A nanobody against a bacterial DUF2442 domain-containing protein

An aspartate in the middle of an acidic loop marks the site where this nanobody is modelled on its target, a bacterial DUF2442 domain-containing protein. Every structure and every verdict on binding here comes from computation, not experiment.

Target sequence: MHYVTDVKHLSGYRLLVTFEDAVRKVVDLQPHLGGEIFEPLKDLDYFKTVRVNRDIDTIVWDNDADFSPDFLYEIGAAIAEPTATAGGQAR

Starting nanobody: QWQLVESGGGLVQAGGSLRLSCTASGFTISSRSVGWYRQTAGNEREWVAFIGRDGNANYADSVKGRFTISRDNAKNTVYLQMNSLKPEDTAVYYCAAKVGRYGGLSWGQGTPVTVSS

Predicted starting complex, target first:
């Protein structure tokens, strides 16, 4: 299964999440803040304090809110990465 | 096995003060964040404040400057000091902490607070 290695706040409730395989995804959490534990996260100054907890390998906030890495992977949108044009390499 | 028990609620006049307590059993309060929420009849629970593992306090805008959350690790208890109370603060107050990963909150039974005008 997936685990998160890095997180960066982008804008609004969007995060750039990096996973174990170096895949990076833009994750929009706005539709996913409906539970009571997520209410403090609606304050964007607080939302920005997100960090990776290395013991559980996912994003957390100081109030112990977290998300499953597999969930973040499923809802995330891959960022556009340069397509490598392999000159003379296997395709 | 994990329990949170609130106490300290009651009737108070507007402008008054009240201190709520949340005592934990089955876990150590300093190992987690603990939050206070409140609920009026027919509405969802509203977040009020939390204190993080490192002792950082955070407050909803509606209570900033009037409420203070604190922790006494020796008593395994979190407090909510409520000053300058308004009738709008009337609610059942719950403390809560998260149990396990990716799960929701574990709640106490609640302590009612009534602020009369």
């Amino acid at each position: 299964m997936h685990y998160v290695t890095d997180v960066k706040h982008l804008s609004g409730y969007r995060l750039l999440v990096t996973f174990e395989d170096a895949v990076r995804k833009v994750v929009d959490l706005q539709p996913h803040l409906g539970g009571e534990i997520f209410e403090p996260l609606k304050d964007l100054d607080y939302f920005k304090t997100v960090r990776v907890n290395r013991d559980i390998d996912t994003i957390v906030w100081d109030n112990d809110a977290d998300f499953s890495p597999d969930f973040l992977y499923e809802i995330g949108a891959a960022i556009a990465e340069p397509t490598a044009t392999a000159g003379g390499q296997a395709r | 096995q994990w329990q949170l028990v609130e106490s300290g609620g009651g009737l108070v006049q507007a402008g008054g003060s009240l201190r709520l307590s949340c005592t934990a059993s089955g876990f150590t309060i300093s190992s987690r964040s603990v939050g206070w929420y409140r609920q009026t009849a027919g509405n969802e629970r509203e977040w009020v404040a939390f204190i993080g593992r490192d002792g950082n306090a955070n407050y909803a805008d509606s209570v900033k400057g009037r409420f203070t959350i604190s922790r006494d690790n020796a008593k395994n208890t979190v407090y909510l000091q409520m000053n300058s109370l308004k009738p709008e603060d009337t609610a059942v107050y719950y403390c809560a902490a998260k149990v396990g990963r990716y799960g929701g909150l574990s709640w106490g039974q609640g302590t009612p607070v009534t602020v009369s005008s």

Numbering runs sequentially along each chain rather than by an antibody scheme, and residues belong to the nanobody unless marked as the target's.

That aspartate is target D64. At the start it accepts a salt bridge from R53 and shares a backbone hydrogen bond with S33, while K98 pairs with target D66 and Y102 lies along target residues 66 to 69. Nearby, Y37, W47, F50, L105 and W107 meet the target's helices. Each design is made from, and compared with, the parent sequence, meaning the best one so far.

Q: Is the design with S33R and N58W expected to keep, gain or lose binding?

A: It is likely to lose a great deal. In CDR1, S33 sits against target N63 and D64, while N58 in CDR2 grazes target Y46. With both enlarged, the nanobody has no reliable placement. Arginine might seem suited to an acidic loop, but either new side chain could crowd the interface.

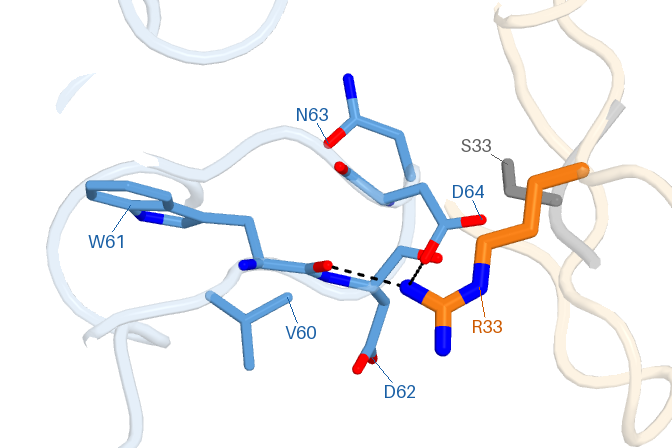
S33R near target V60, W61, D62, N63 and D64, with the old side chain gray, the new one orange and the target's residues blue. Dashes in these pictures mark polar contacts in a single prediction; the text counts only contacts that most of the models share.

Q: What is the predicted binding outcome of R53Y with L105Y?

A: A large reduction. R53 in CDR2 pairs with target D64, and L105 in CDR3 rests on the helical target residues E36 and I37. The variant yields no trustworthy complex. Either aromatic ring may fit poorly, but their effects cannot be separated.

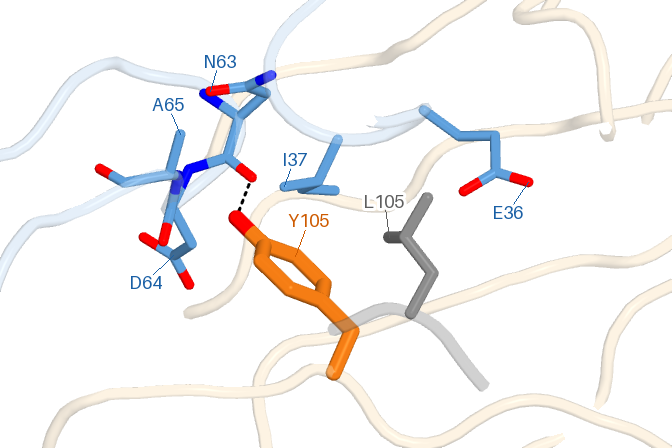
L105Y near target E36, I37, N63, D64 and A65.

Q: Does the design with S33A and D54G gain or lose predicted affinity?

A: It gains predicted affinity and becomes the parent sequence. A33 keeps serine's contacts with target N63 and D64, including the backbone hydrogen bond, which needs no hydroxyl. D54 in CDR2 holds a negative charge near target D62, whereas G54 makes no lasting contact. Relief of that repulsion is a plausible cause, though neither change is tested alone.

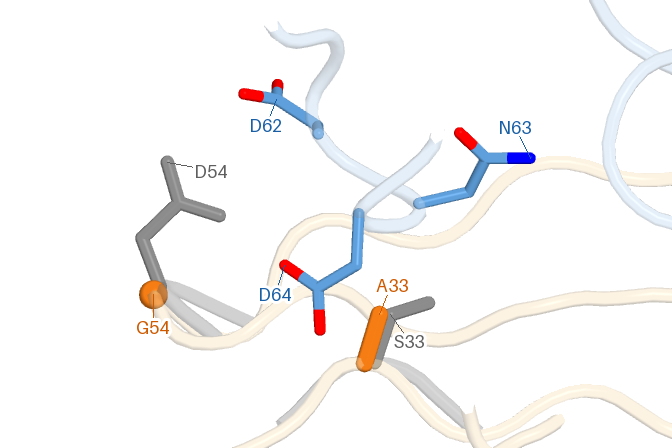
S33A and D54G beside target D62, N63 and D64.

Q: What is the expected outcome of I29F with S31G, relative to the parent sequence?

A: Binding is likely impaired. Neither CDR1 position holds a contact with the target before or after, and K98 even gains a hydrogen bond to the backbone of target D64. The contacts do not explain the loss.

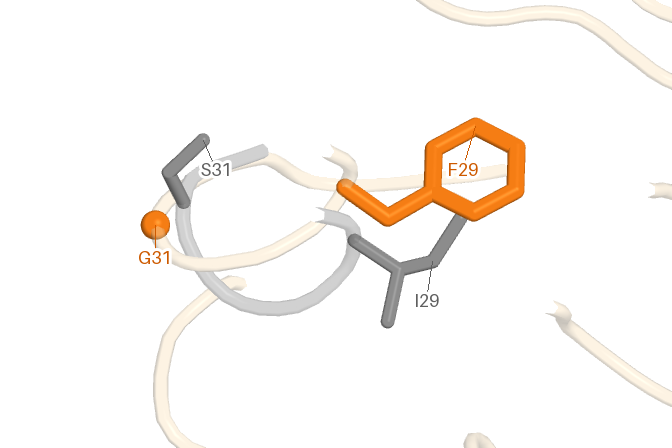
I29F and S31G, with no target residue near enough to draw.

Q: Are A33K and G52H together likely to strengthen binding?

A: No, they are predicted to weaken it sharply. A33 lies against target N63 and D64, and G52 in CDR2 just reaches target D62. With lysine and histidine there, no convincing binding position emerges. As with S33R, a long side chain may lack room beside this loop despite its complementary charge, although histidine could also be responsible.

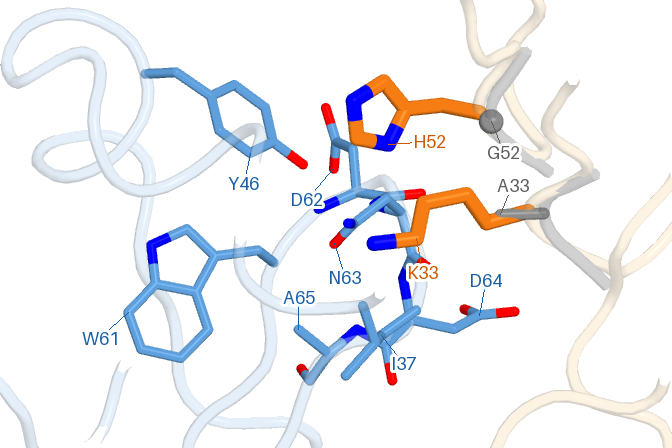
A33K and G52H, overlaid on the parent's pose, with target I37, Y46 and W61 through A65.

Q: Should R53K with R101V be expected to keep, gain or lose binding?

A: This design is likely to lose binding. K53 only brushes target D62, giving up arginine's salt bridge to target D64. In CDR3, V101 still leans on target I56, as R101 does. The missing bridge is the visible difference, but the loss of positive charge at 101 could also matter near so acidic a surface.

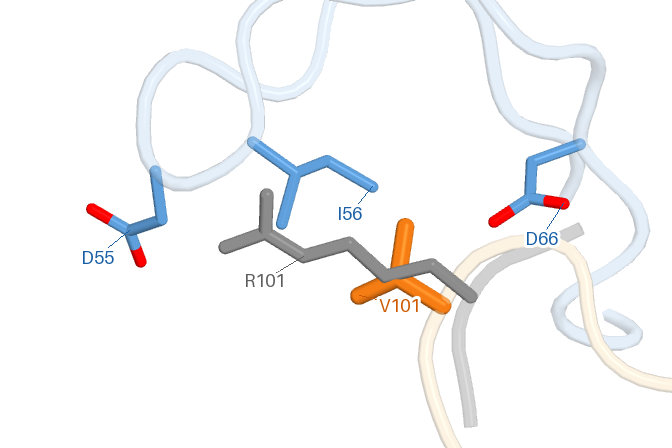
R101V beside target D55, I56 and D66.

Q: What is the modelled binding outcome of F50W with G52Y?

A: A large reduction. F50 in CDR2 nestles among target P40, Y46, D62 and N63, and G52 skims target D62. The variant cannot be placed with confidence, which suggests that the space between the target's helices and loop does not accept this much extra bulk.

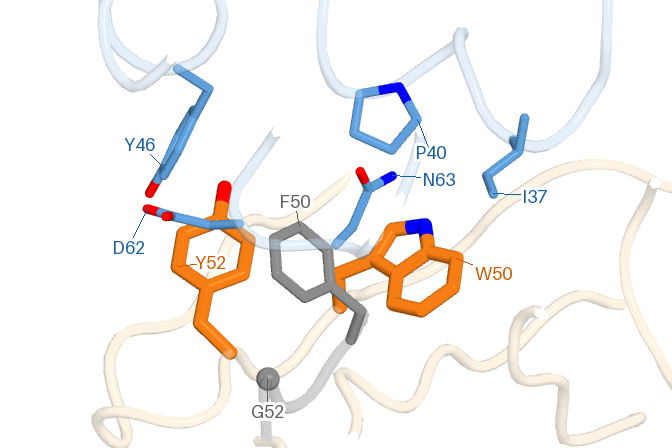
F50W and G52Y near target I37, P40, Y46, D62 and N63.

Q: Does N56Y with A57T gain or lose affinity compared with the parent sequence?

A: Neither; predicted affinity is about the same, and the parent sequence stays. In CDR2, N56 hydrogen bonds to target D62, while Y56 rests against it, perhaps trading one modest interaction for another. Position 57 has no persistent contact either way.

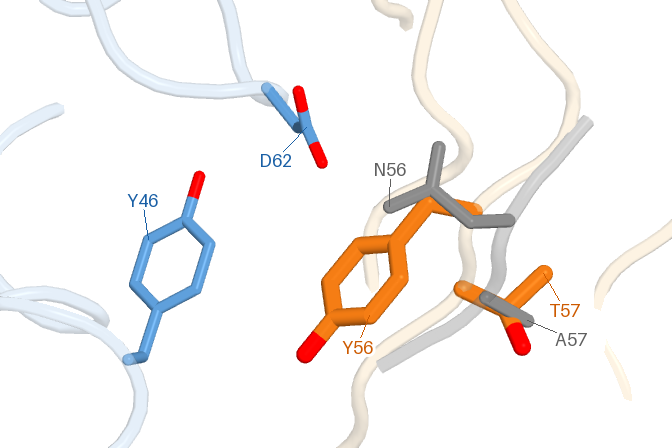
N56Y and A57T near target Y46 and D62.

Q: How is F50V with N56S expected to compare with the parent sequence?

A: Binding is likely impaired. V50 retains contact with target N63 but loses target P40, Y46 and D62. S56 hardly reaches target D62 and lacks asparagine's hydrogen bond. Both shorter side chains give up contact, and the broad reach of the phenylalanine ring is plausibly the greater loss.

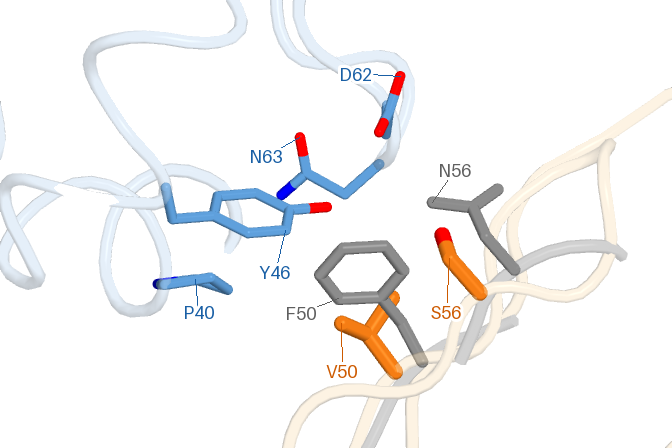
F50V and N56S near target P40, Y46, D62 and N63.

Q: Is R53Y with N56H likely to strengthen binding?

A: No, predicted binding is far weaker. The changes replace the residues that form a salt bridge to target D64 and a hydrogen bond to target D62, and no dependable complex results. Since position 56 has already accepted a ring, suspicion falls on Y53, without proof.

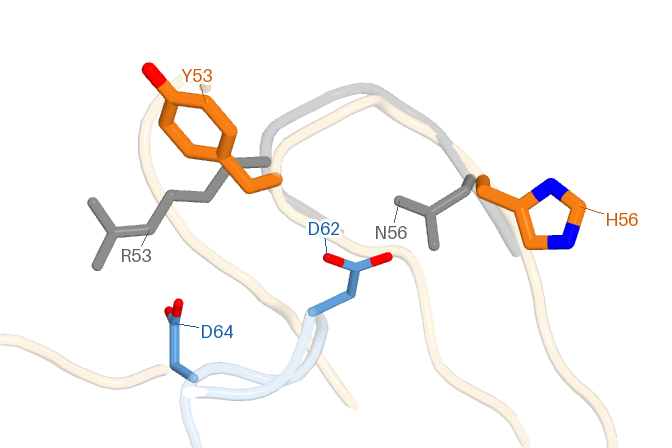
R53Y and N56H, overlaid on the parent's pose, with target D62 and D64.

Q: Is the design with S31G and N58G expected to keep, gain or lose binding?

A: It is likely to gain a great deal, and it becomes the parent sequence. Position 31 still makes no stable contact, and G58, like N58, only grazes target Y46. The new contacts arise elsewhere: framework W47 now presses against target Y46, and the backbone of Y59 hydrogen bonds to it. Glycine at 58 may let this stretch of CDR2 settle closer. S31G also appears in an earlier, weaker design, but neither change is isolated.

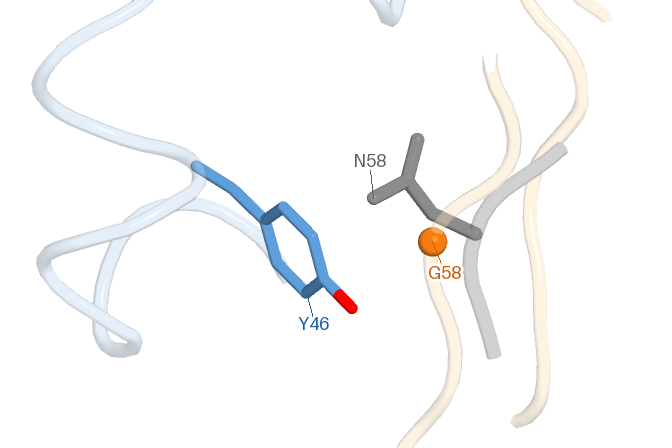
N58G beside target Y46.

Q: What is the predicted binding outcome of G31D with R32Y?

A: A reduction. In CDR1, position 31 stays out of regular contact, and Y32 touches target D64 as lightly as R32 does. Elsewhere, F50 loses its contact with target Y46. Adding an acid while removing a base may be unfavorable near the target's acidic loop.

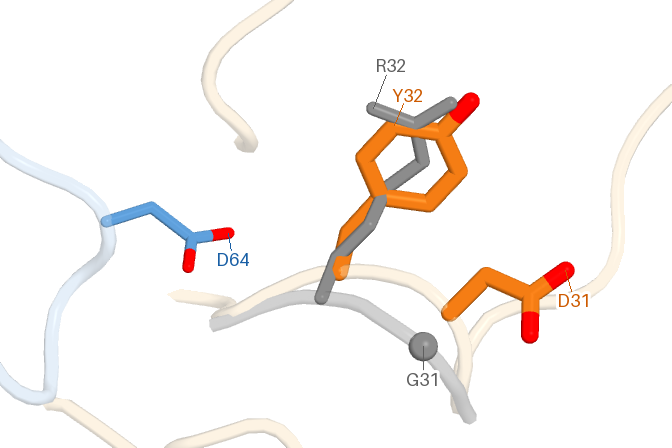
G31D and R32Y near target D64.

Q: Does R32Y with R53S gain or lose affinity?

A: Neither; computed affinity is roughly conserved, and the parent sequence stays. Position 32 again just brushes target D64. In this parent sequence, R53 bridges to target D64 but also lies near the positive target R51, and S53 gives up both interactions. The lost attraction and lost repulsion may cancel, so the bridge looks dispensable here.

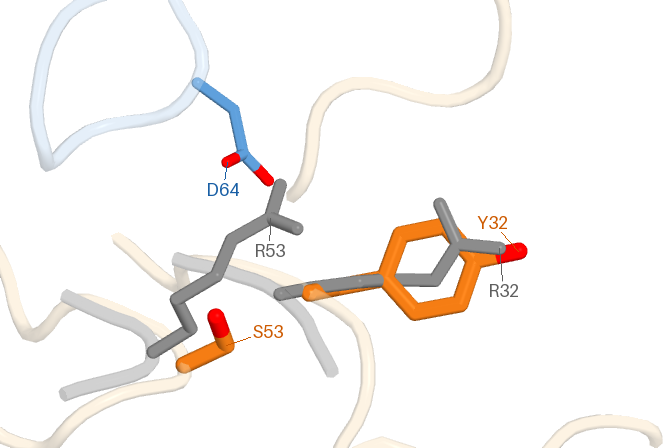
R32Y and R53S near target D64.

Q: What outcome is expected for R32N with Y102H, relative to the parent sequence?

A: Binding is likely to be severely impaired. R32 has only a glancing contact with target D64, but Y102 in CDR3 covers target D66, F67, S68 and P69 and makes a backbone hydrogen bond to target D66. The variant finds no reliable placement. The smaller, more polar histidine may cover that surface poorly, though R32N cannot be cleared.

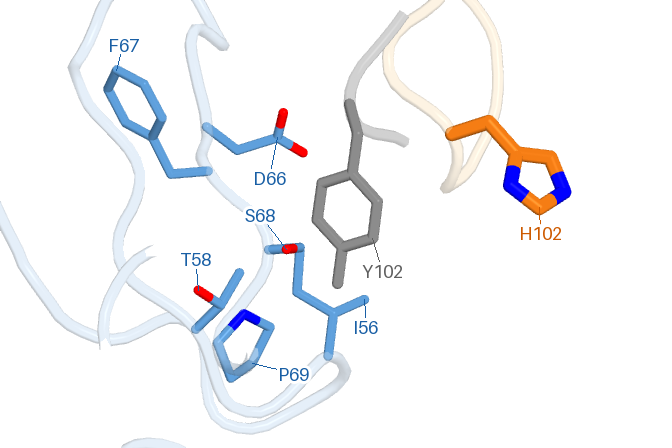
Y102H, overlaid on the parent's pose, with target I56, T58 and D66 through P69.

Q: Is R101K with L105A likely to strengthen binding?

A: No, it is predicted to weaken it greatly. R101 lies against target I56 and L105 against target E36 and I37, and after the changes the binding position is uncertain. Charge is preserved, so altered shape or lost nonpolar contact in CDR3 is the likelier cause.

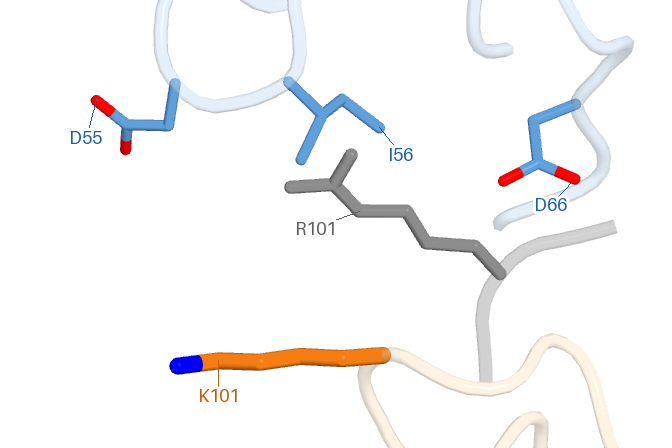
R101K, overlaid on the parent's pose, with target D55, I56 and D66.

Q: Is R53Y with L105V expected to keep, gain or lose binding?

A: It is likely to lose heavily. Tyrosine replaces the arginine near target R51 and D64, valine shortens the side chain facing target E36 and I37, and no credible complex emerges. Because serine is tolerated at 53, the ring's bulk or the loss of leucine is a better guess than the missing salt bridge.

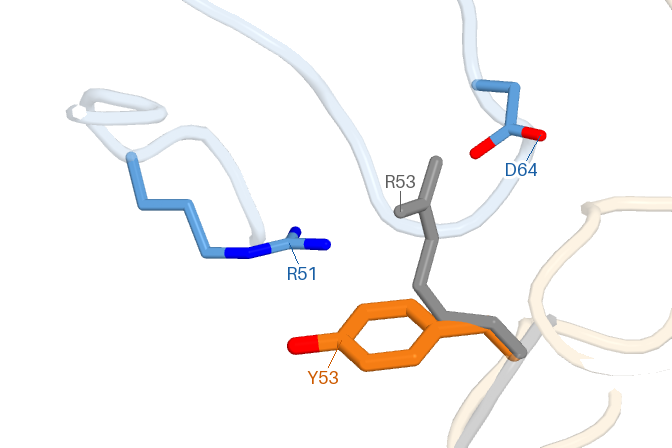
R53Y, overlaid on the parent's pose, with target R51 and D64.

The best design carries S31G, S33A, D54G and N58G, and is predicted to bind far better than the start, with a confidently modelled interface.

Final nanobody: QWQLVESGGGLVQAGGSLRLSCTASGFTISGRAVGWYRQTAGNEREWVAFIGRGGNAGYADSVKGRFTISRDNAKNTVYLQMNSLKPEDTAVYYCAAKVGRYGGLSWGQGTPVTVSS

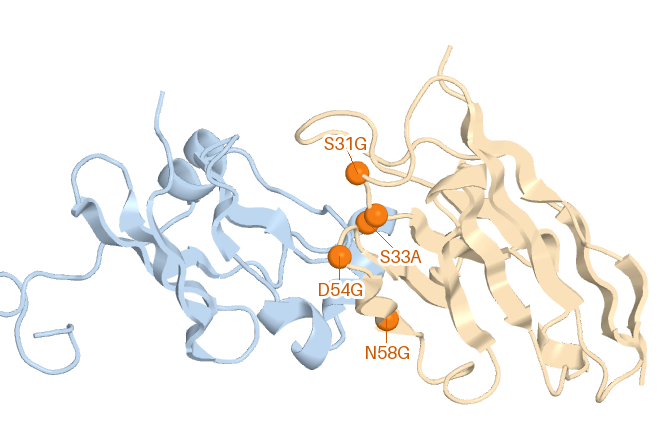
The final complex, with the target pale blue, the nanobody pale orange and the side chains that differ from the start as orange spheres.

The predictions favor a binder that covers the target's helices with aromatic and nonpolar side chains: W47 and F50 on target P40 and Y46, and Y37, L105 and W107 around target E36. Along the acidic loop, they favor backbone hydrogen bonds from a small residue at 33 and from Y102, with K98 paired to target D66. R101 covers target I56, and framework K64 pairs with target D43. The roles of Y37, W47, K64, K98 and W107 rest on modelled contacts alone, since none is varied.

The predicted gains come with smaller side chains, in pairs: alanine at 33 with glycine replacing the acid at 54, and glycines at 31 and 58. Position 56 accepts asparagine or tyrosine, and 53 accepts arginine or serine. The predictions disfavor designs with bulk at 33 or 52, tyrosine at 53, a more negative CDR1, or replacements for F50, R101, Y102 or L105. Every change is made alongside another, so each of these preferences remains an inference.